# Substitutions in an antibody Fv against a bacterial metallothionein

The target was a bacterial metallothionein, a small, cysteine-rich metal-binding protein.

Target sequence: MQTILKSEITCPACGYKKEENMPTNACQFFYECKDCKIVLKPKEGDCCVYCSYGTVPCPPIQQNKSCC

Starting Fv sequence: VH: EVQLVESGGGLVQPGGSLRLSCAASGFTIRNYAMNWVRQAPGKGLEWVGEINTFVPPITTHYAESVKGRFTISRDDSKNSLYLQMNSLKTEDTAVYYCARVDLIEDRPGFFRKTFDPWGQGTTVTVSS VL: DIVMTQTPLSLSVTPGQPASISCKSSQSLLRSNGHTFLNWVLQKPGQSPQRLIYEVSKRFSGVPDRFSGSGSGTDFTLKISRVEAEDVGVYYCMQDLRNPTFGQGTKLEIK

Computed backbone of the complex, before any changes:
Amino acid sequence: MQTILKSEITCPACGYKKEENMPTNACQFFYECKDCKIVLKPKEGDCCVYCSYGTVPCPPIQQNKSCC
Amino acid sequence: EVQLVESGGGLVQPGGSLRLSCAASGFTIRNYAMNWVRQAPGKGLEWVGEINTFVPPITTHYAESVKGRFTISRDDSKNSLYLQMNSLKTEDTAVYYCARVDLIEDRPGFFRKTFDPWGQGTTVTVSS
Amino acid sequence: DIVMTQTPLSLSVTPGQPASISCKSSQSLLRSNGHTFLNWVLQKPGQSPQRLIYEVSKRFSGVPDRFSGSGSGTDFTLKISRVEAEDVGVYYCMQDLRNPTFGQGTKLEIK
């Protein structure tokens, strides 16, 4: 199984969607929305913004690693 | 406590090079965007550039006045930010500040950006 | 780049009197989500800059309520209802909608 590096993140503040290339060796905790410029953090219990708001979880989670 | 301390300023001739350092304590530099802002003698604040960690991949951006001459980098193992300045001009004479982009939770899970803290500054003089 | 223009560049104020600083941007700082990217920064004599106000009117912790910000779009104002000796310094408006830019600064002095 190949790790998927692209995820479409949806900003919960403004609804803007952006396809991002996720970091391969880290969980992205803070994320700046390209449209409304608000910085996001993951929902309670999620490791990264992609697990909370993306179409594909961050690479470490795809690889069955624990939260960063 | 959260602190930034700049160093490496000095006197340099036009066309020369200088590297500024910004040592961070009380927080992990890797987790924040960081900026350089300068202040020419008797003048106001001018943004120089940033290293932005809130976007993938991590990017650097520069003011047009320094683009191509200045490079921002960081060393996570030393918890430090750097500004490499090449092809220096007399117009680059200034006090140079580093500043962290702090995050203020404006609503649960939603953050606004602000510069805090600022370092004390280090002086660069470019003169014949 | 978004150009920020402050007026006046210098103020001399009797203690206890009000002060008002104008800031104009070359483009609107309002985004479609209703957020406005206008901030105020203070640099006291001999000190590094410090944050004062974000999003036009929101004071940071520790900033007295005699400081108030207002405005919209391209026109903004910082007011100090009663100036005190500790308020001396240079005030900058700053936008962070794009690469940050600062106004020229307004120096506030006590008469």

The site combined strands bearing the hydrophobic F30, I38, V39 and L40 and the charged E32 and K37 with loops that included P12, A13, P23, D35 and K41.

All structures and binding effects here were computed rather than measured, and may be mistaken. Numbering is sequential along each chain, not by an antibody scheme. Each variant was built on and compared with the template, the best design up to that point.

## 1. Heavy-chain P56N

In CDR-H2, P56 rested against target E20 and Y31. P56N was predicted to leave binding about the same, and the template stood. Asparagine hydrogen-bonded to the backbone of target N21 and touched P23, apparently an even trade.

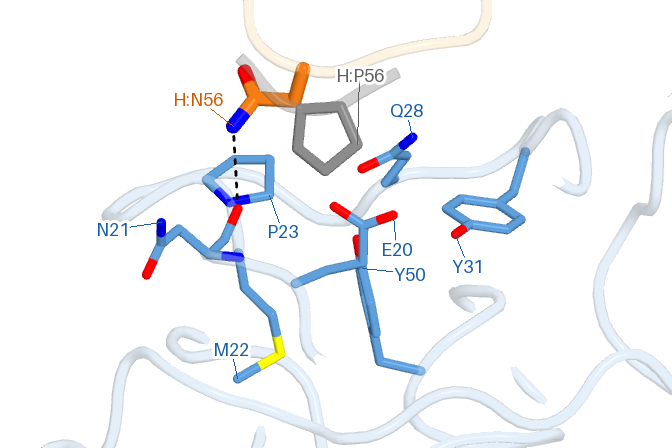
Heavy-chain P56N near target E20, N21, P23 and Y31, with the old side chain gray, the new one orange and target residues blue. Each close-up shows one of several predicted models, with close polar atoms joined by dashes; the text follows the consensus of the predictions, so the two can differ.

## 2. Heavy-chain K113G + light-chain L97V

K113 in CDR-H3 formed a salt bridge with target E32 and lay against V39, while L97 in CDR-L3 grazed target K37. The pair was expected to reduce affinity sharply. No reliable pose emerged, but glycine can supply neither lysine's charge nor its packing, a plausible cause that could not be separated from L97V.

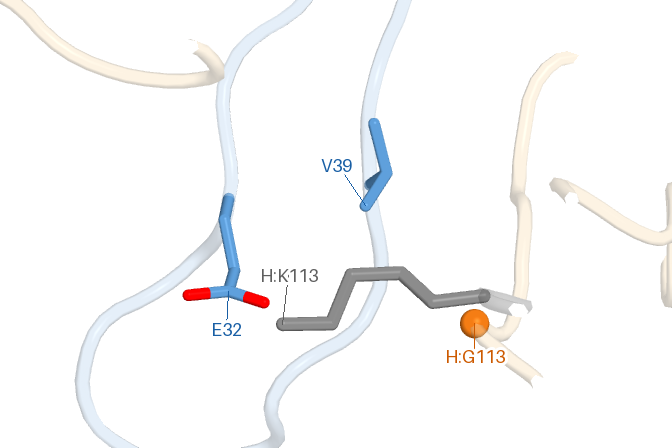
Heavy-chain K113G beside target E32 and V39.

## 3. Heavy-chain E105G + R112Y

Within CDR-H3, E105 lightly touched target K41, and R112 leaned on I38. Replacing both was predicted to weaken binding. The modelled complex was too uncertain to suggest why.

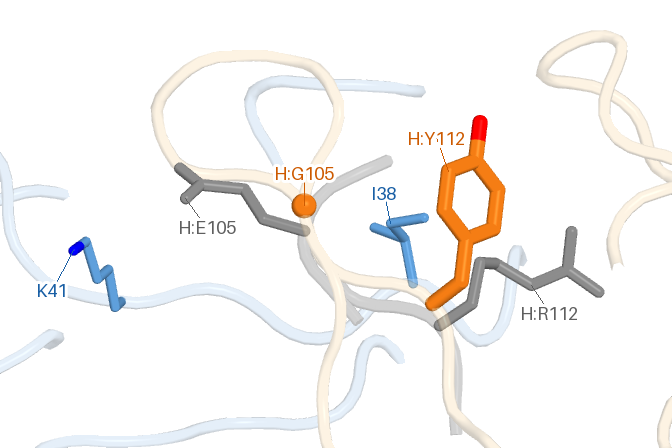
Heavy-chain E105G + R112Y with target I38 and K41.

## 4. Heavy-chain T53V

T53 in CDR-H2 hydrogen-bonded through its backbone to target Q28. T53V was expected to enhance affinity and entered the template. Valine, similar in shape but lacking the hydroxyl, kept the same bond, so the contacts did not explain the gain.

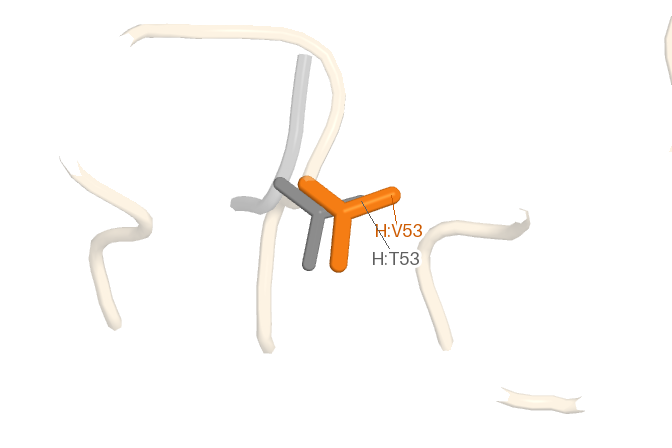
Heavy-chain T53V, with no target residue near enough to draw.

## 5. Light-chain H35N

H35 in CDR-L1 sat against target I38. The change to asparagine was predicted to strengthen binding and was carried forward. The smaller side chain only brushed I38, leaving the benefit without an evident cause.

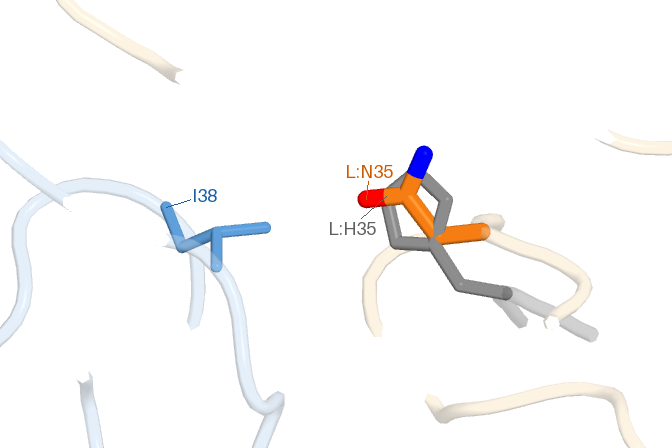
Light-chain H35N next to target I38.

## 6. Heavy-chain R112L + light-chain N33S

By now R112 had no consistent target contact, while N33 in CDR-L1 touched target C36. Together the substitutions were predicted to boost binding, and both joined the template. Leucine packed against target I38, and serine stayed on C36. Pairing two aliphatic side chains may have helped, though neither substitution was tested alone.

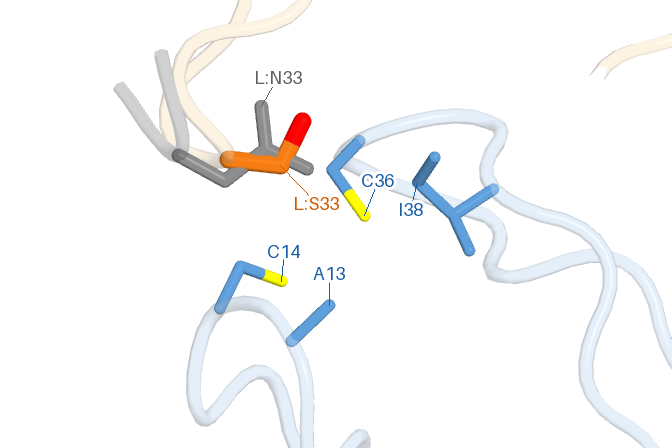
Light-chain N33S among target A13, C14, C36 and I38.

## 7. Heavy-chain F110L + light-chain F37R

F110 in CDR-H3 spanned target P12, A13, I38 and L40, and F37 in CDR-L1 lay along target K37. This variant was expected to reduce affinity. Leucine held only A13 and I38, arginine found no stable partner, and losses elsewhere included the hydrogen bond to target Q28. Leucine's shorter reach or a positive charge near K37 could have been responsible.

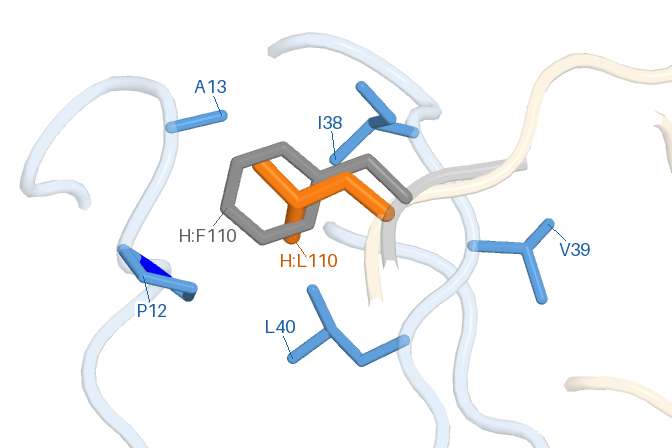
Heavy-chain F110L facing target P12, A13, I38 and L40.

## 8. Heavy-chain F110T

Here threonine alone replaced the ring covering that hydrophobic patch. The substitution was predicted to diminish binding. Threonine reached only target I38, and neighbouring heavy-chain F111 lost target F30, suggesting that a small side chain left the surface poorly covered.

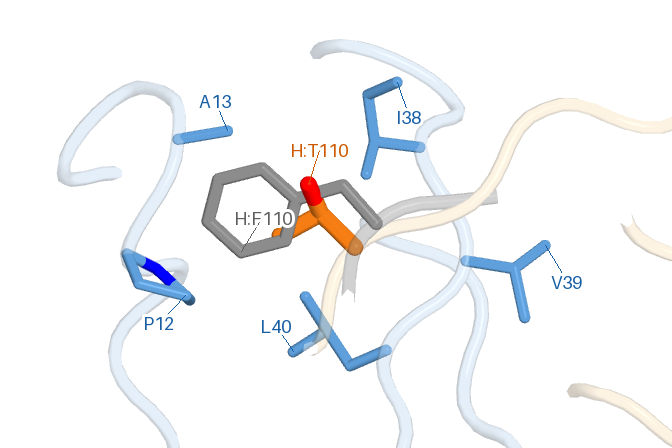
Heavy-chain F110T with target P12, A13, I38 and L40.

## 9. Heavy-chain P56H + D106I

P56 still contacted target E20 and Y31, whereas D106 in CDR-H3 had no lasting partner on the target. The combination was expected to enhance affinity and became the template. Histidine settled against target P23, and isoleucine skimmed I38. Either ring packing on proline or removal of a charge near a hydrophobic surface might have contributed.

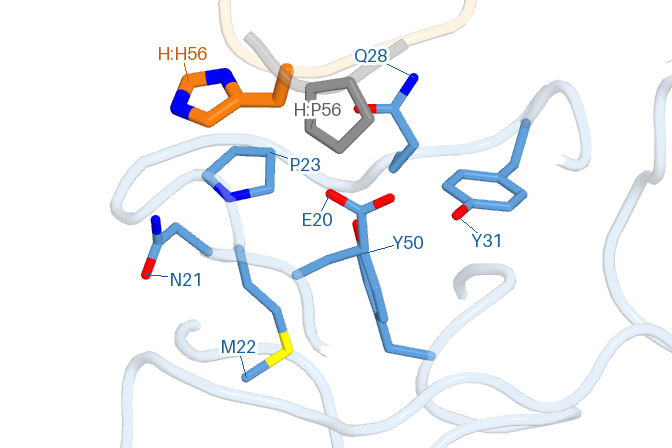
Heavy-chain P56H near target E20, P23 and Y31.

## 10. Heavy-chain F110I

In the new template, F110 again covered target P12, A13, I38 and L40. Isoleucine there was predicted to weaken binding. It retained A13 and I38 but missed P12 and L40, so hydrophobicity alone seemed insufficient.

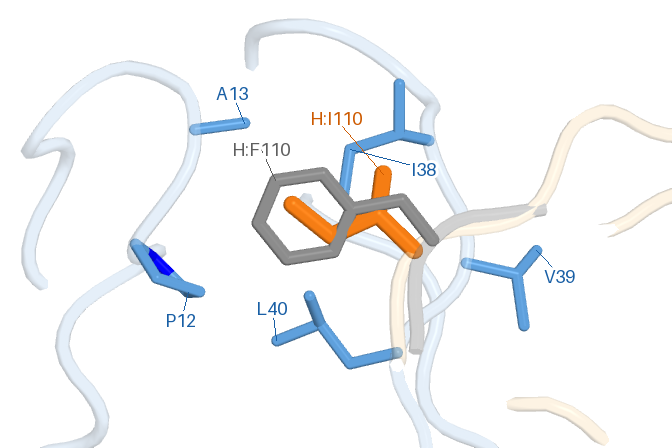
Heavy-chain F110I beside target P12, A13, I38 and L40.

## 11. Heavy-chain V55S

V55 in CDR-H2 made glancing contact with target Q28 and K34. Expected affinity was essentially unchanged by V55S, which was not kept. Serine touched the same residues just as lightly, consistent with a peripheral position.

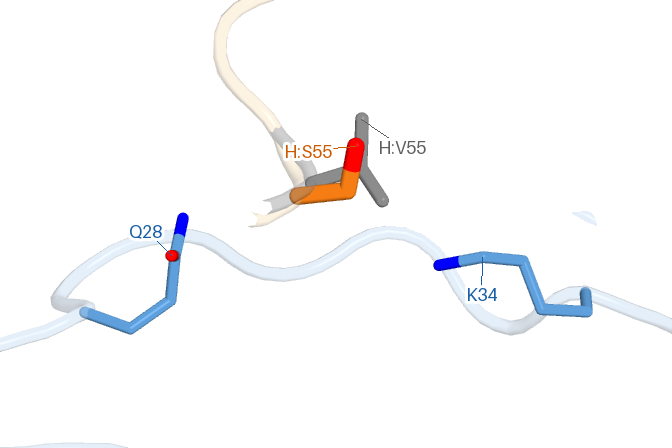
Heavy-chain V55S with target Q28 and K34.

## 12. Heavy-chain F110V

Valine was next to replace the ring lying across target P12, A13, I38 and L40. It was expected to reduce affinity. Like the similarly shaped threonine, it contacted only I38, probably being too short to reach the target loop.

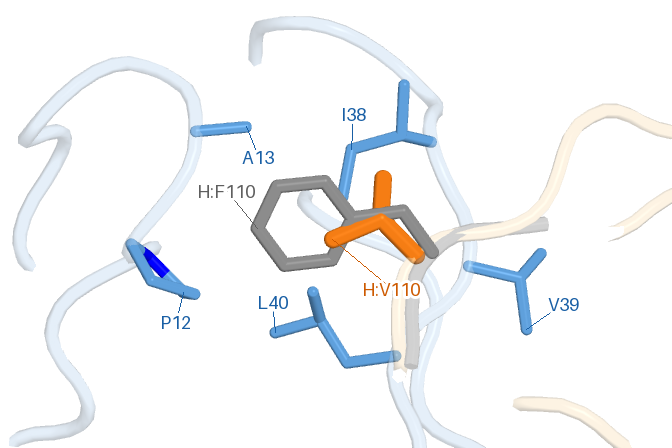
Heavy-chain F110V opposite target P12, A13, I38 and L40.

## 13. Heavy-chain F110K

F110K put a charged residue where phenylalanine met the same nonpolar patch. Predicted binding stayed about level, and the template kept phenylalanine. Lysine missed target L40 but reached P12, A13 and I38. Its long methylene chain presumably stood in for the ring, preserving the P12 contact that every shorter replacement had lost.

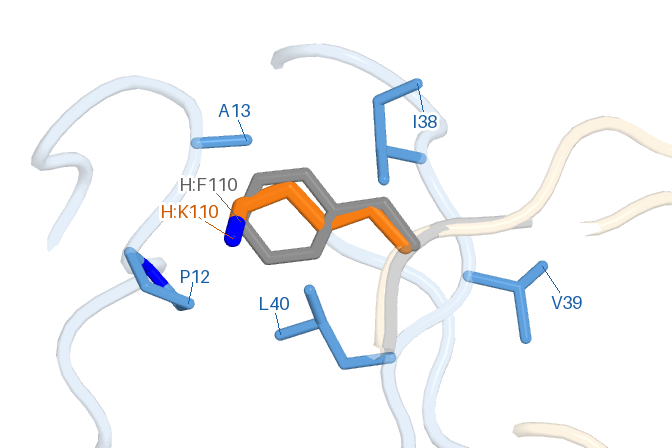
Heavy-chain F110K alongside target P12, A13, I38 and L40.

## 14. Heavy-chain L103E

L103 in CDR-H3 nestled against target F30 and V39. Glutamate in its place was predicted to diminish binding greatly. It kept F30 but lost V39, and heavy-chain F111 also came off target F30. The likely cost was stripping water from a carboxylate against a nonpolar surface.

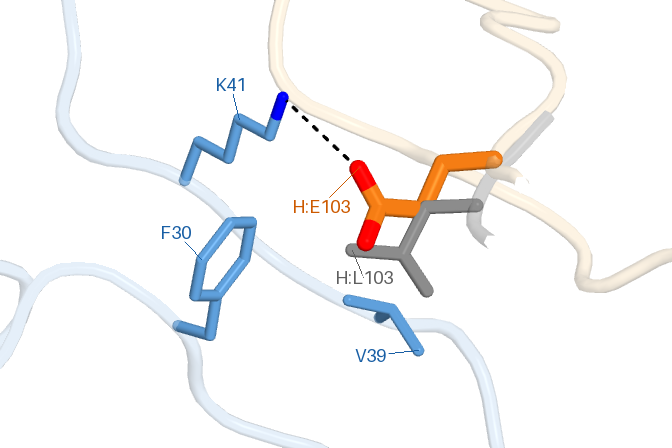
Heavy-chain L103E near target F30, V39 and K41.

## 15. Light-chain N35W

At this stage N35 rested on target I38. Tryptophan was expected to make little difference to affinity and was not adopted. It too packed against I38, suggesting room for bulk but no reward for it.

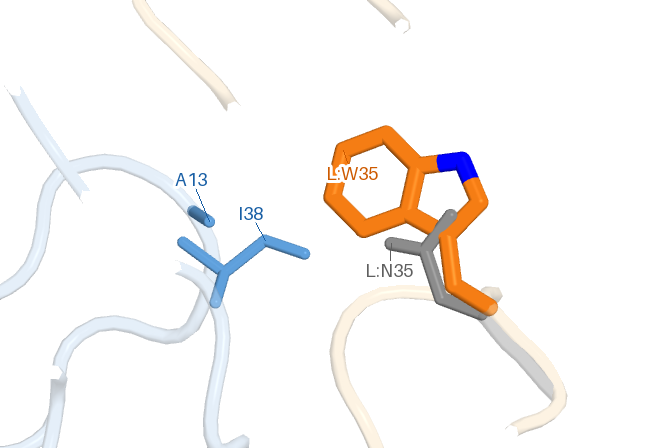
Light-chain N35W with target A13 and I38.

## 16. Heavy-chain F111I + light-chain S32P

F111 in CDR-H3 contacted target F30, V39 and K41 and shared a backbone hydrogen bond with V39, while S32 in CDR-L1 grazed target C14, D35 and C36. The variant was predicted to weaken binding. Isoleucine preserved those F111 contacts, and proline brushed target A13 and C14. Nearby, heavy-chain L103 lost target V39 and heavy-chain F110 lost L40, although heavy-chain E105 gained a salt bridge to K41. Either substitution may have disturbed the surrounding packing.

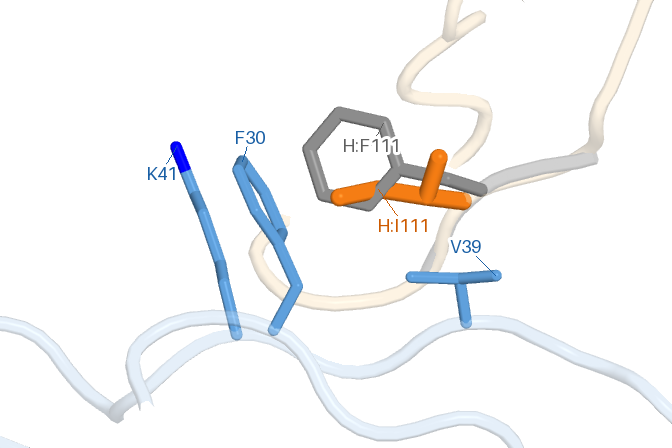
Heavy-chain F111I beside target F30, V39 and K41.

## 17. Heavy-chain F54G + V55T

F54 in CDR-H2 lay against target F30 and hydrogen-bonded to E32, backbone to backbone, while V55 skimmed target Q28 and K34. Changing both was expected to reduce affinity. Neither new residue held a persistent contact, and heavy-chain H56 shifted from target P23 to Q28. Since position 55 had tolerated serine, losing the ring for flexible glycine seemed the likelier cause, though it was not isolated.

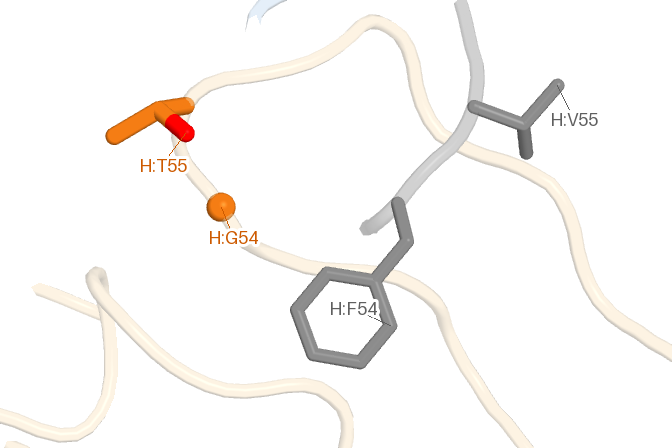
Heavy-chain F54G + V55T, with the old binder overlaid on the new pose and no target residue near enough to draw.

## The final design and what the predictions favor

The best design was variant 9, carrying heavy-chain T53V + P56H + D106I + R112L and light-chain N33S + H35N. Together these were predicted to strengthen binding greatly over the start, with a confidently modelled interface.

Final sequence: VH: EVQLVESGGGLVQPGGSLRLSCAASGFTIRNYAMNWVRQAPGKGLEWVGEINVFVHPITTHYAESVKGRFTISRDDSKNSLYLQMNSLKTEDTAVYYCARVDLIEIRPGFFLKTFDPWGQGTTVTVSS VL: DIVMTQTPLSLSVTPGQPASISCKSSQSLLRSSGNTFLNWVLQKPGQSPQRLIYEVSKRFSGVPDRFSGSGSGTDFTLKISRVEAEDVGVYYCMQDLRNPTFGQGTKLEIK

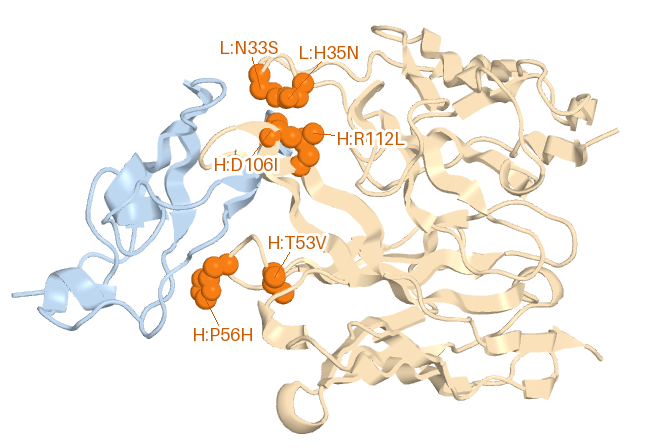
The final complex, with the target pale blue, the binder pale orange and side chains that differ from the start as orange spheres.

The predictions favor hydrophobic cover for target F30 and V39, supplied by heavy-chain F54, L103 and F111, with backbone hydrogen bonds to target Q28, E32, V39 and K41. Heavy-chain position 110 appears to need enough reach to touch target P12, which phenylalanine and lysine both had. Around this core, positive heavy-chain K113 and light-chain R31 pair with target E32 and D35, respectively, and aromatic light-chain F37 lies against K37. Of these three, R31 was never varied and the others changed only in pairs.

Also favored are valine over threonine at heavy-chain 53 and asparagine over histidine at light-chain 35, where tryptophan did about as well as asparagine. The changes to avoid are a carboxylate at heavy-chain 103, short or branched side chains at heavy-chain 110 and, on the evidence of paired substitutions, glycine at heavy-chain 54 or 113.